Q: What is the target, and where does the binder sit on it?

The target sequence is: MADRDPLTFGIAQRHLDALRQVFARHATIDQVLIFGSRARGTARPGSDIDLAVVAPQMTDAEFSTLWNEIDALPILFKIDLLHWDRITNPALKDNALRDGRPLGSPAPLQTKTTEHS

The starting minibinder, 69 residues long, is: SERRAILEELLELVEWYAQRPPGDPDQPAFMRRVRRVARAHGILGLPRDASPATFERLEAELRRLLAAQ

Co-folded model of the target and the binder:
């Protein structure tokens, strides 16, 4: 019995599916990025899942709702969720931009272009 | 099975968090997530406290549950 869930960013598919179902309930989300050690490929077993939600139209109230929905998931990993458009620390935003990878596109990216398949 | 995959993930992370220094706030926070996951998937009989002795017993119990899968 060697079958295990496939891993993306060191995250089992069942967790990615649960996260995507929550994100799908929020039409204001343009994109979800993963950053930090999991995006860099340096994650350890206990590494956080660091996510940034690109959602220029999302209000603070909607973000709080999203955060609570994510926090309630039965997932063993600590999930840090940021609202990209509200980050005021330039170094944090630059690091997330540099490391960030689309969470919704396992490979290749789902952002519309197919010429690079 | 899904149960086996959850138990394997639990064991891996329990081993990781057990190496934290005593009193590290990450250990009790992790144990709360363990309890939530165990409840959601019907995994019974796991120790519930975040003491160092509890982490050792949790590792042992998870290994026994995996061996029984």

A: The target is a Pseudomonadota protein listed as proline iminopeptidase, possibly one domain of it. The binder's first two helices face a site made mostly of loops, including target Pro45, Gly46 and the stretch from Pro74 to Lys78, along with helical Arg14, His15 and Asp71. All structures and binding outcomes here are computed predictions, not measurements.

Q: The first step puts alanine in place of Glu9 and glutamine in place of Arg33. Glu9 forms a salt bridge with target Arg14 and a hydrogen bond with His15. Arg33 bonds to the backbone of target Leu76 and lies against Phe77 and Lys78. How does this stack up against the baseline, the best design so far?

A: Far behind in predicted binding, with no reliable bound arrangement. Losing polar anchors on both helices is a likely cause, though neither swap can be blamed alone.

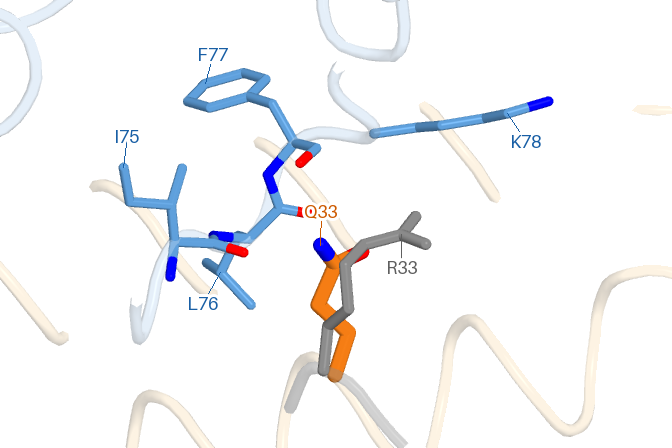
Glutamine in place of Arg33 is overlaid on the earlier pose near target Leu76, Phe77 and Lys78, with the old side chain gray, the new one orange and target residues blue. Here and below, any dashes link polar atoms that lie close in one sampled model; the text goes by what most predictions agree on, which may be fewer bonds.

Q: Arg36, on helix 2, hydrogen-bonds to the backbone of target Asp71 and rests on Pro74. Would valine in its place mature affinity?

A: No, it is predicted to erode affinity. Valine only grazes target Pro74, and its side chain cannot donate the hydrogen bond. That loss apparently outweighs new contacts from binder Ile6 to target Arg14 and binder Tyr17 to target Gly46.

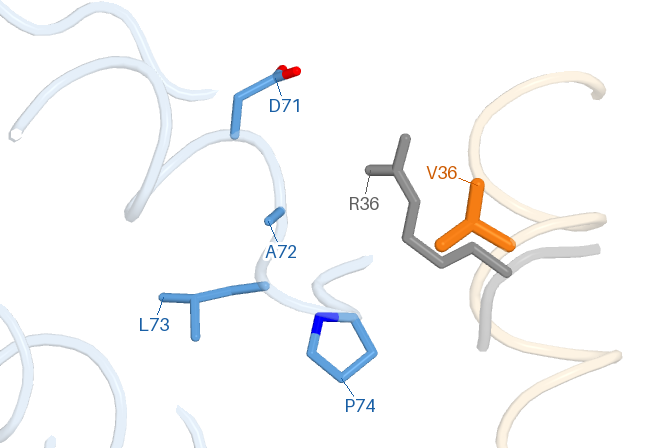
Valine in place of Arg36 is shown with target Asp71 through Pro74.

Q: Leu13, on helix 1, lies against target Leu76 and Phe77. With glutamate in its place, how does the binder compare?

A: It is predicted to bind better and becomes the baseline. Glu13 keeps both contacts, adding a salt bridge to target Arg44 and a hydrogen bond to the Gly46 backbone. These polar links probably explain the gain, even though binder Trp16 loses touch with target Pro45 and Gly46.

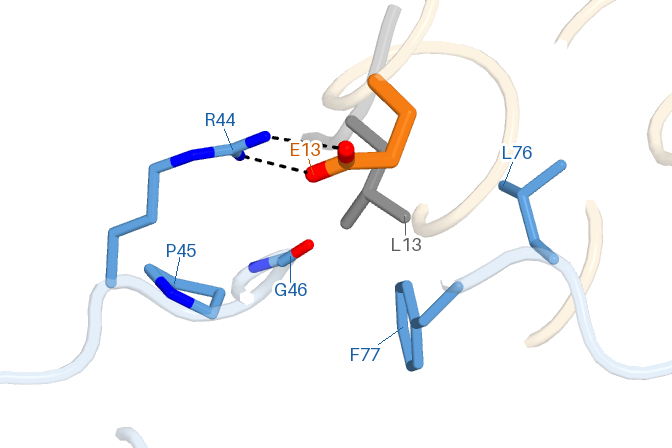
Glutamate in place of Leu13 is shown with target Arg44, Gly46, Leu76 and Phe77.

Q: What is the expected effect of alanine in place of Gln27 with lysine in place of Arg36? Gln27, on helix 2, has no stable target contact, while Arg36 reaches target Asp71, Ala72 and Pro74.

A: The pair is expected to enhance binding, and both swaps carry forward. Lys36 hydrogen-bonds to the backbones of target Asp71 and Leu73 and still touches Pro74, while binder Glu13 loses target Phe77. The extra bond may help, but so may helix-favoring Ala27, despite having no steady target contact.

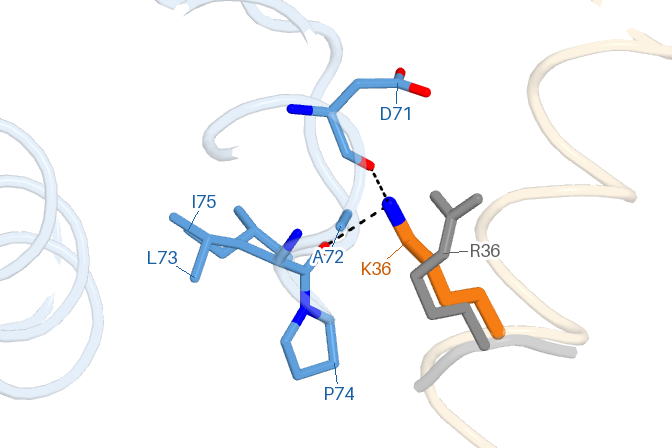
Lysine in place of Arg36 is shown with target Asp71 through Ile75.

Q: How does lysine in place of Arg33 stack up? The arginine bonds to the backbone of target Leu76 and lies along Leu76, Phe77 and Lys78.

A: Far behind the baseline in the prediction, with no dependable pose. Positive charge alone seems insufficient, and the site may need arginine's reach and flat hydrogen-bonding head.

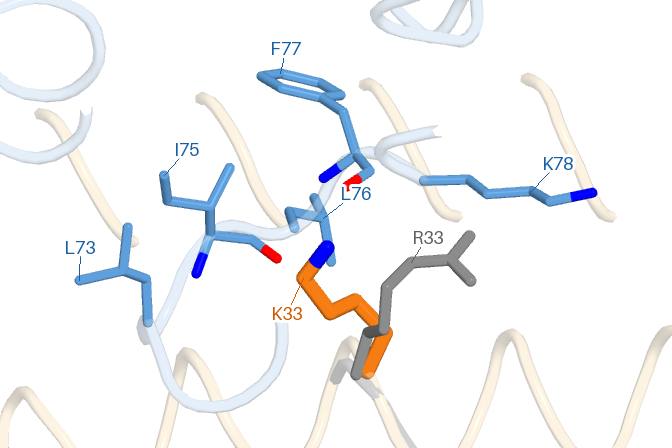
Lysine in place of Arg33 is overlaid on the earlier pose near target Leu76, Phe77 and Lys78.

Q: Trp16, on helix 1, now leans on target Arg44. Would histidine in its place mature affinity?

A: No, predicted affinity falls sharply. His16 touches target Pro45, but binder Glu12 loses that proline, and binder Glu13 loses its bridge to target Arg44 and its packing against Gly46. In this baseline, the larger ring may help hold its neighbors against the loop.

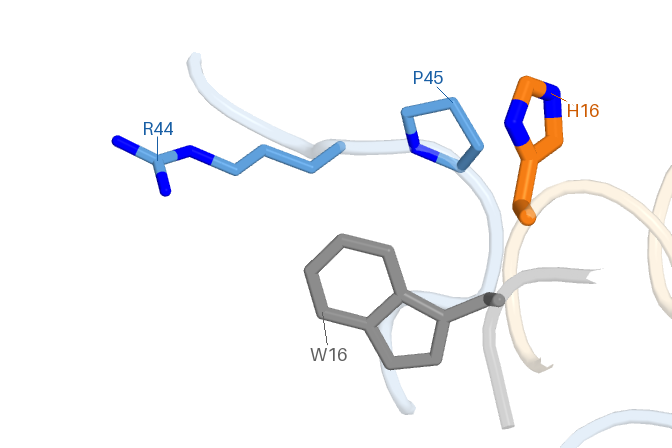
Histidine in place of Trp16 is shown with target Arg44 and Pro45.

Q: On helix 1, Ile6 touches target Arg14 and Glu12 touches target Pro45. With asparagine in place of Ile6 and valine in place of Glu12, how does binding compare?

A: It is modelled as comparable, so the baseline stays. Asn6 and the backbone of binder Ala5 hydrogen-bond to target Arg14, while Val12 only brushes target Pro45. Gains and losses may cancel.

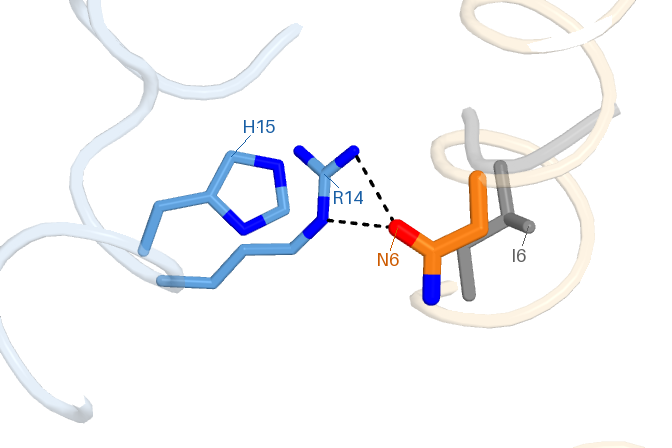
Asparagine in place of Ile6 is shown with target Arg14 and His15.

Q: Val37, on helix 2, nestles against target Pro74, Ile75 and Leu76. What is expected from isoleucine in its place?

A: It is expected to diminish binding greatly, and the binder cannot be placed with confidence. Isoleucine adds just one carbon, which suggests a hydrophobic fit with little spare room.

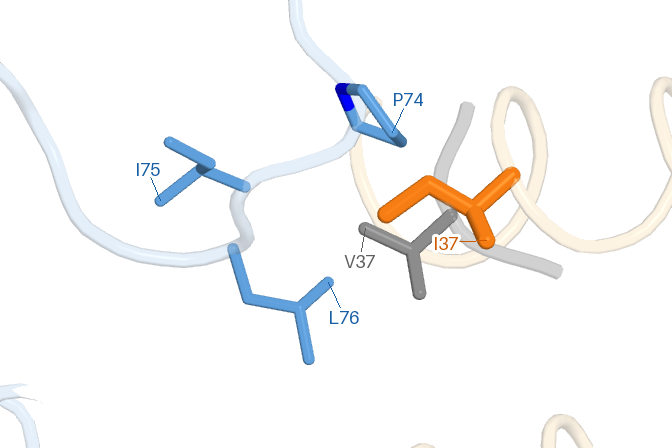
Isoleucine in place of Val37 is shown with target Pro74, Ile75 and Leu76.

Q: How does threonine in place of Ile6, which rests on target Arg14, stack up?

A: Roughly level in predicted binding, and it is not kept. Thr6 hardly reaches target Arg14, and binder Glu13 regains target Phe77. The isoleucine's contact appears to contribute little.

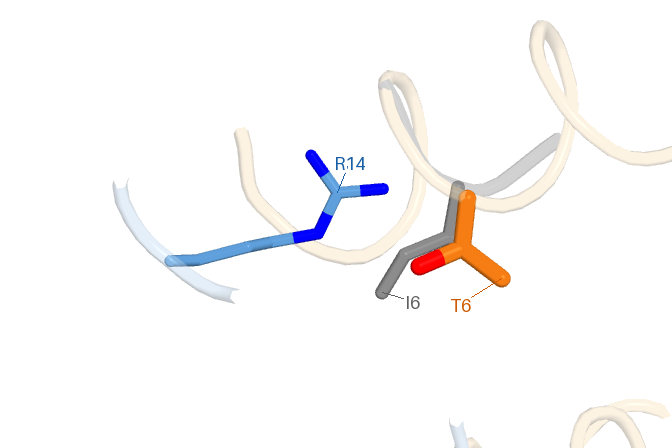
Threonine in place of Ile6 is shown with target Arg14.

Q: Ala40, on helix 2, sits against target Pro74. Would leucine in its place mature affinity?

A: No, it severely erodes predicted affinity. Leu40 still meets the proline and binder Glu13 picks up target Phe77, but binder Lys36 loses its packing against target Leu73 and Pro74. The added bulk probably wedges this part of the helix off the loop.

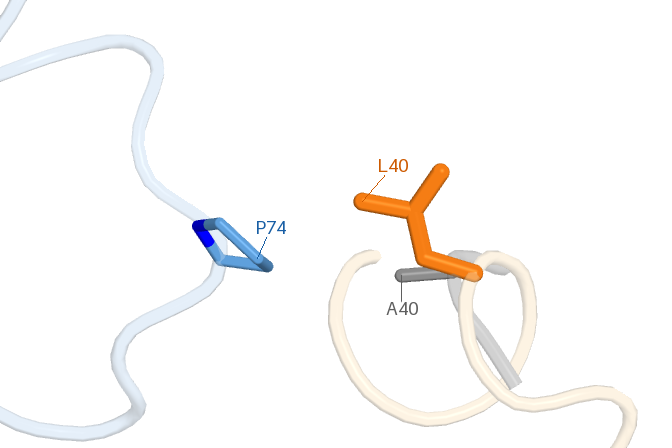
Leucine in place of Ala40 is shown with target Pro74.

Q: Leu46 lies in a binder loop without lasting target contact. With glutamate in its place, how does the binder compare?

A: It is predicted to bind better and becomes the baseline. Glu46 has no steady contact either. Binder Trp16 gains a hydrogen bond to the backbone of target Pro45. Binder Glu13 gains target Pro45 and Phe77 but gives up the Arg44 bridge and Gly46 packing, and binder Lys36 loses its bond to target Leu73. These mixed shifts do not clearly explain the gain.

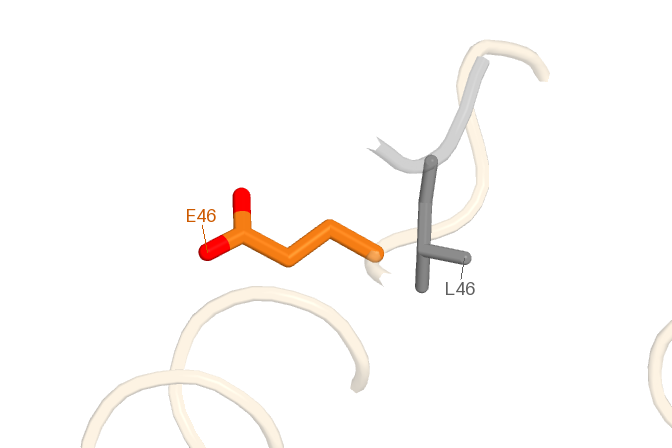
Glutamate in place of binder Leu46 is shown with no target residue near enough to draw.

Q: What is expected from tryptophan in place of Glu13? The glutamate bonds to the backbone of target Gly46 and touches Pro45, Leu76 and Phe77.

A: It is expected to diminish binding greatly. Trp13 touches all four but lacks the hydrogen bond. Binder Trp16 loses its bond to target Pro45 and binder Glu9 loses target Phe77, although binder Val37 gains target Ile75. Bulk seems a poor substitute for polar bonding here.

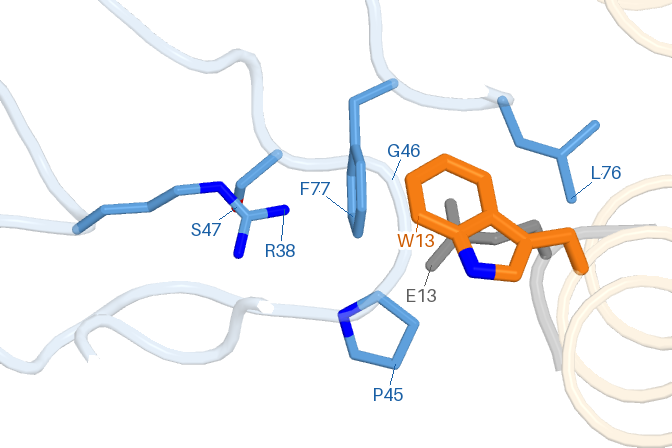
Tryptophan in place of Glu13 is shown with target Pro45, Gly46, Leu76 and Phe77.

Q: How does glutamate in place of Gly45, a binder loop residue with no persistent target contact, stack up?

A: Roughly level by prediction, leaving the baseline unchanged. Glu45 also finds no steady partner, so adding negative charge to this loop does not appear to help in general.

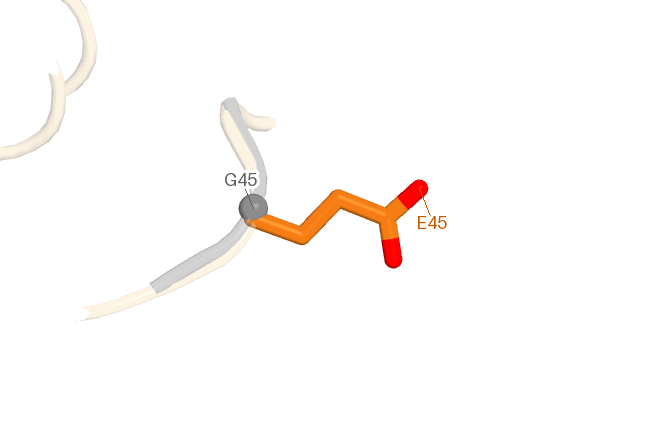
Glutamate in place of binder Gly45 is shown with no target residue near enough to draw.

Q: Would methionine in place of Glu12, which rests on target Pro45, mature affinity?

A: No, it erodes computed affinity. Met12 touches the same proline, so the contacts leave the decline unexplained.

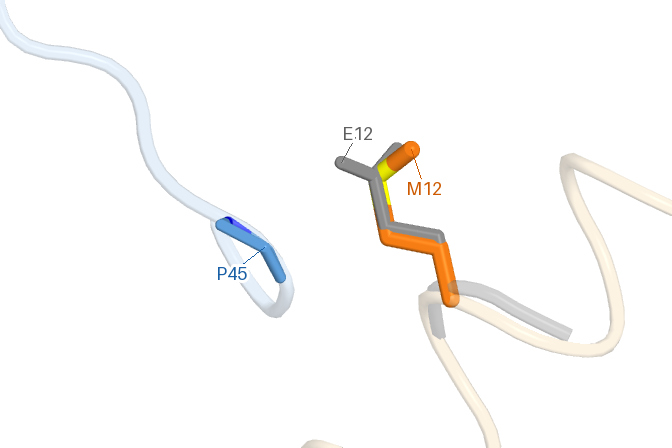
Methionine in place of Glu12 is shown with target Pro45.

Q: With glutamine in place of Glu13, which bonds to target Gly46 and touches Pro45, Leu76 and Phe77, how does the binder compare?

A: It is predicted to bind worse. Gln13 keeps only target Leu76 and Phe77, and binder Trp16 loses its hold on target Pro45 and Gly46. Since glutamine is nearly the same size, the carboxylate itself probably matters for engaging that loop.

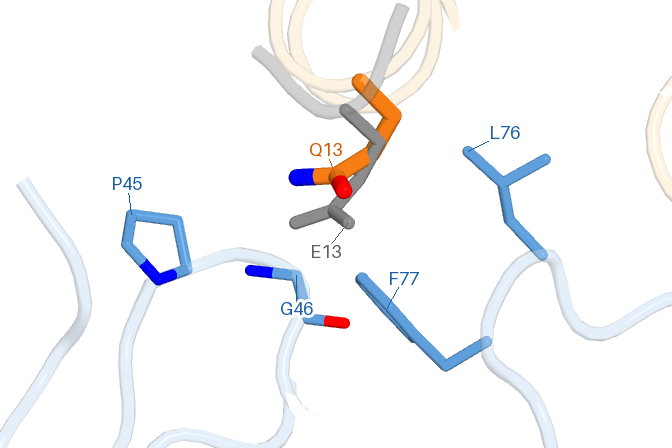
Glutamine in place of Glu13 is shown with target Pro45, Gly46, Leu76 and Phe77.

Q: What is expected from aspartate in place of Ala5 with glutamate in place of Arg32? Ala5, on helix 1, skims target Asp5 and Arg14, while Arg32, on helix 2, has no stable target contact.

A: No appreciable effect on binding is expected, and neither swap is kept. Binder Asp5 only grazes target Arg14, and Glu32 finds no steady partner. Both positions seem peripheral.

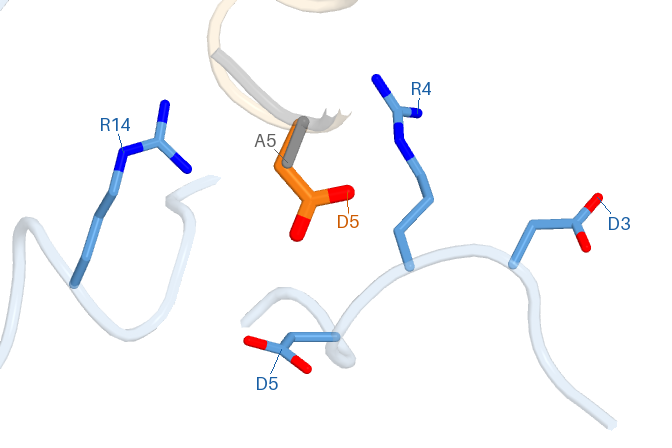
Aspartate in place of binder Ala5 is shown with target Asp3, Arg4, Asp5 and Arg14.

Q: Binder Arg4, early in helix 1, makes no lasting target contact. How does valine in its place stack up?

A: Roughly level in modelled binding, so the baseline stands. Binder Val37 gains target Ile75, but Val4 itself stays unengaged, which probably explains the indifference.

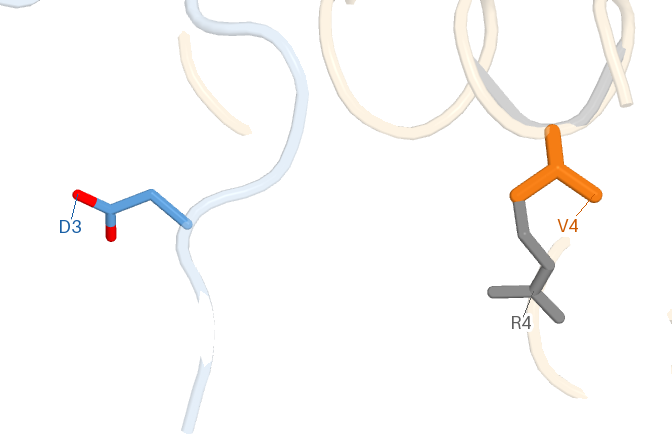
Valine in place of binder Arg4 is shown with target Asp3.

Q: Would aspartate in place of Ala5 mature affinity alongside glutamate in place of Arg48? Ala5 brushes target Asp5 and Arg14, and Arg48 sits in a binder loop without a steady target partner.

A: No, predicted affinity stays flat, and the pair is dropped. The aspartate again only skims target Arg14, Glu48 stays unengaged, and binder Val37 gains target Ile75. Neither added acid forms a salt bridge to the target, which may be why little changes.

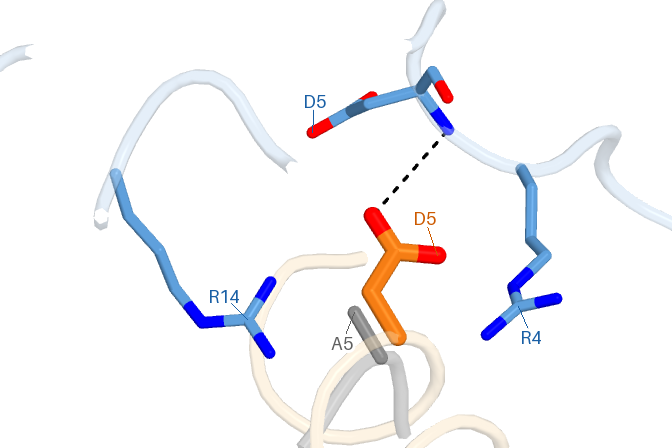
Aspartate in place of binder Ala5 is shown with target Arg4, Asp5 and Arg14.

Q: This step puts histidine in place of Trp16 and threonine in place of Leu62. Trp16 now bonds to the backbone of target Pro45 and touches Gly46, while Leu62, on helix 3, has no stable target contact. How does the binder compare?

A: It is predicted to bind comparably, and the baseline stays. His16 hydrogen-bonds to target Arg44. Binder Glu13 recovers its bridge to target Arg44 and its Gly46 packing but loses Pro45, and binder Lys36 loses target Pro74. The new links may compensate for the smaller ring. Histidine's earlier, poor prediction involves neither Glu46 nor Thr62 in the binder, so either could account for the difference.

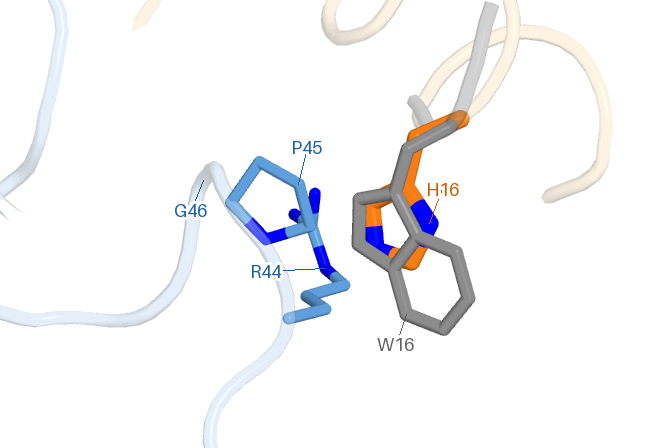
Histidine in place of Trp16 is shown with target Arg44, Pro45 and Gly46.

Q: Which design comes out best overall?

A: The one with glutamate in place of Leu13, alanine in place of Gln27, lysine in place of Arg36 and glutamate in place of Leu46. It is predicted to bind far better than the start, with a confidently modelled interface.

Its sequence is: SERRAILEELLEEVEWYAQRPPGDPDAPAFMRRVRKVARAHGILGEPRDASPATFERLEAELRRLLAAQ

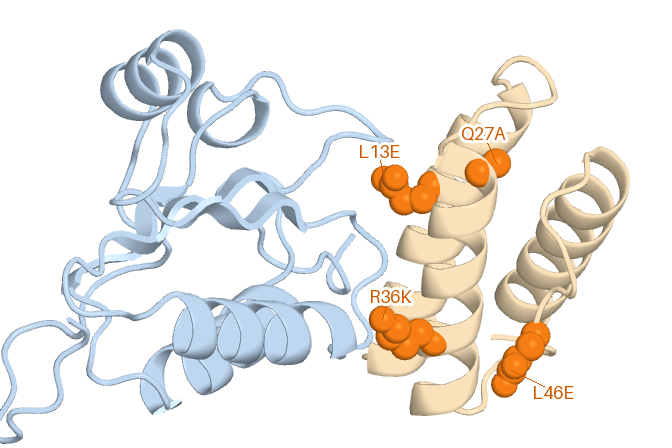
The whole final complex shows the target in pale blue and the binder in pale orange, with side chains that differ from the start as orange spheres.

Q: What does this target want from a binder?

A: Along the target loop from Pro74 to Lys78, the predictions favor compact hydrophobic side chains beside long hydrogen-bond donors. Binder Val37 and Ala40 supply the close fit, Leu10 and Phe30 also cover target Leu76, and binder Arg33 bonds to that leucine's backbone. Binder Lys36, favored together with Ala27, reaches the backbone of target Asp71.

On helix 1, they favor Glu13 bonding to target Gly46, with binder Glu12 and Trp16 against target Pro45, though histidine can stand in for the tryptophan in one setting. Binder Glu9 pairs with target Arg14 and His15, but no swap isolates its contribution. Away from the interface, binder Glu46 is favored for unclear reasons, and binder positions 4 to 6 tolerate the swaps tried.

The predictions argue against extra bulk at binder positions 37 and 40, lysine at 33, valine at 36, methionine at 12, and trading the carboxylate at 13 for leucine, glutamine or tryptophan.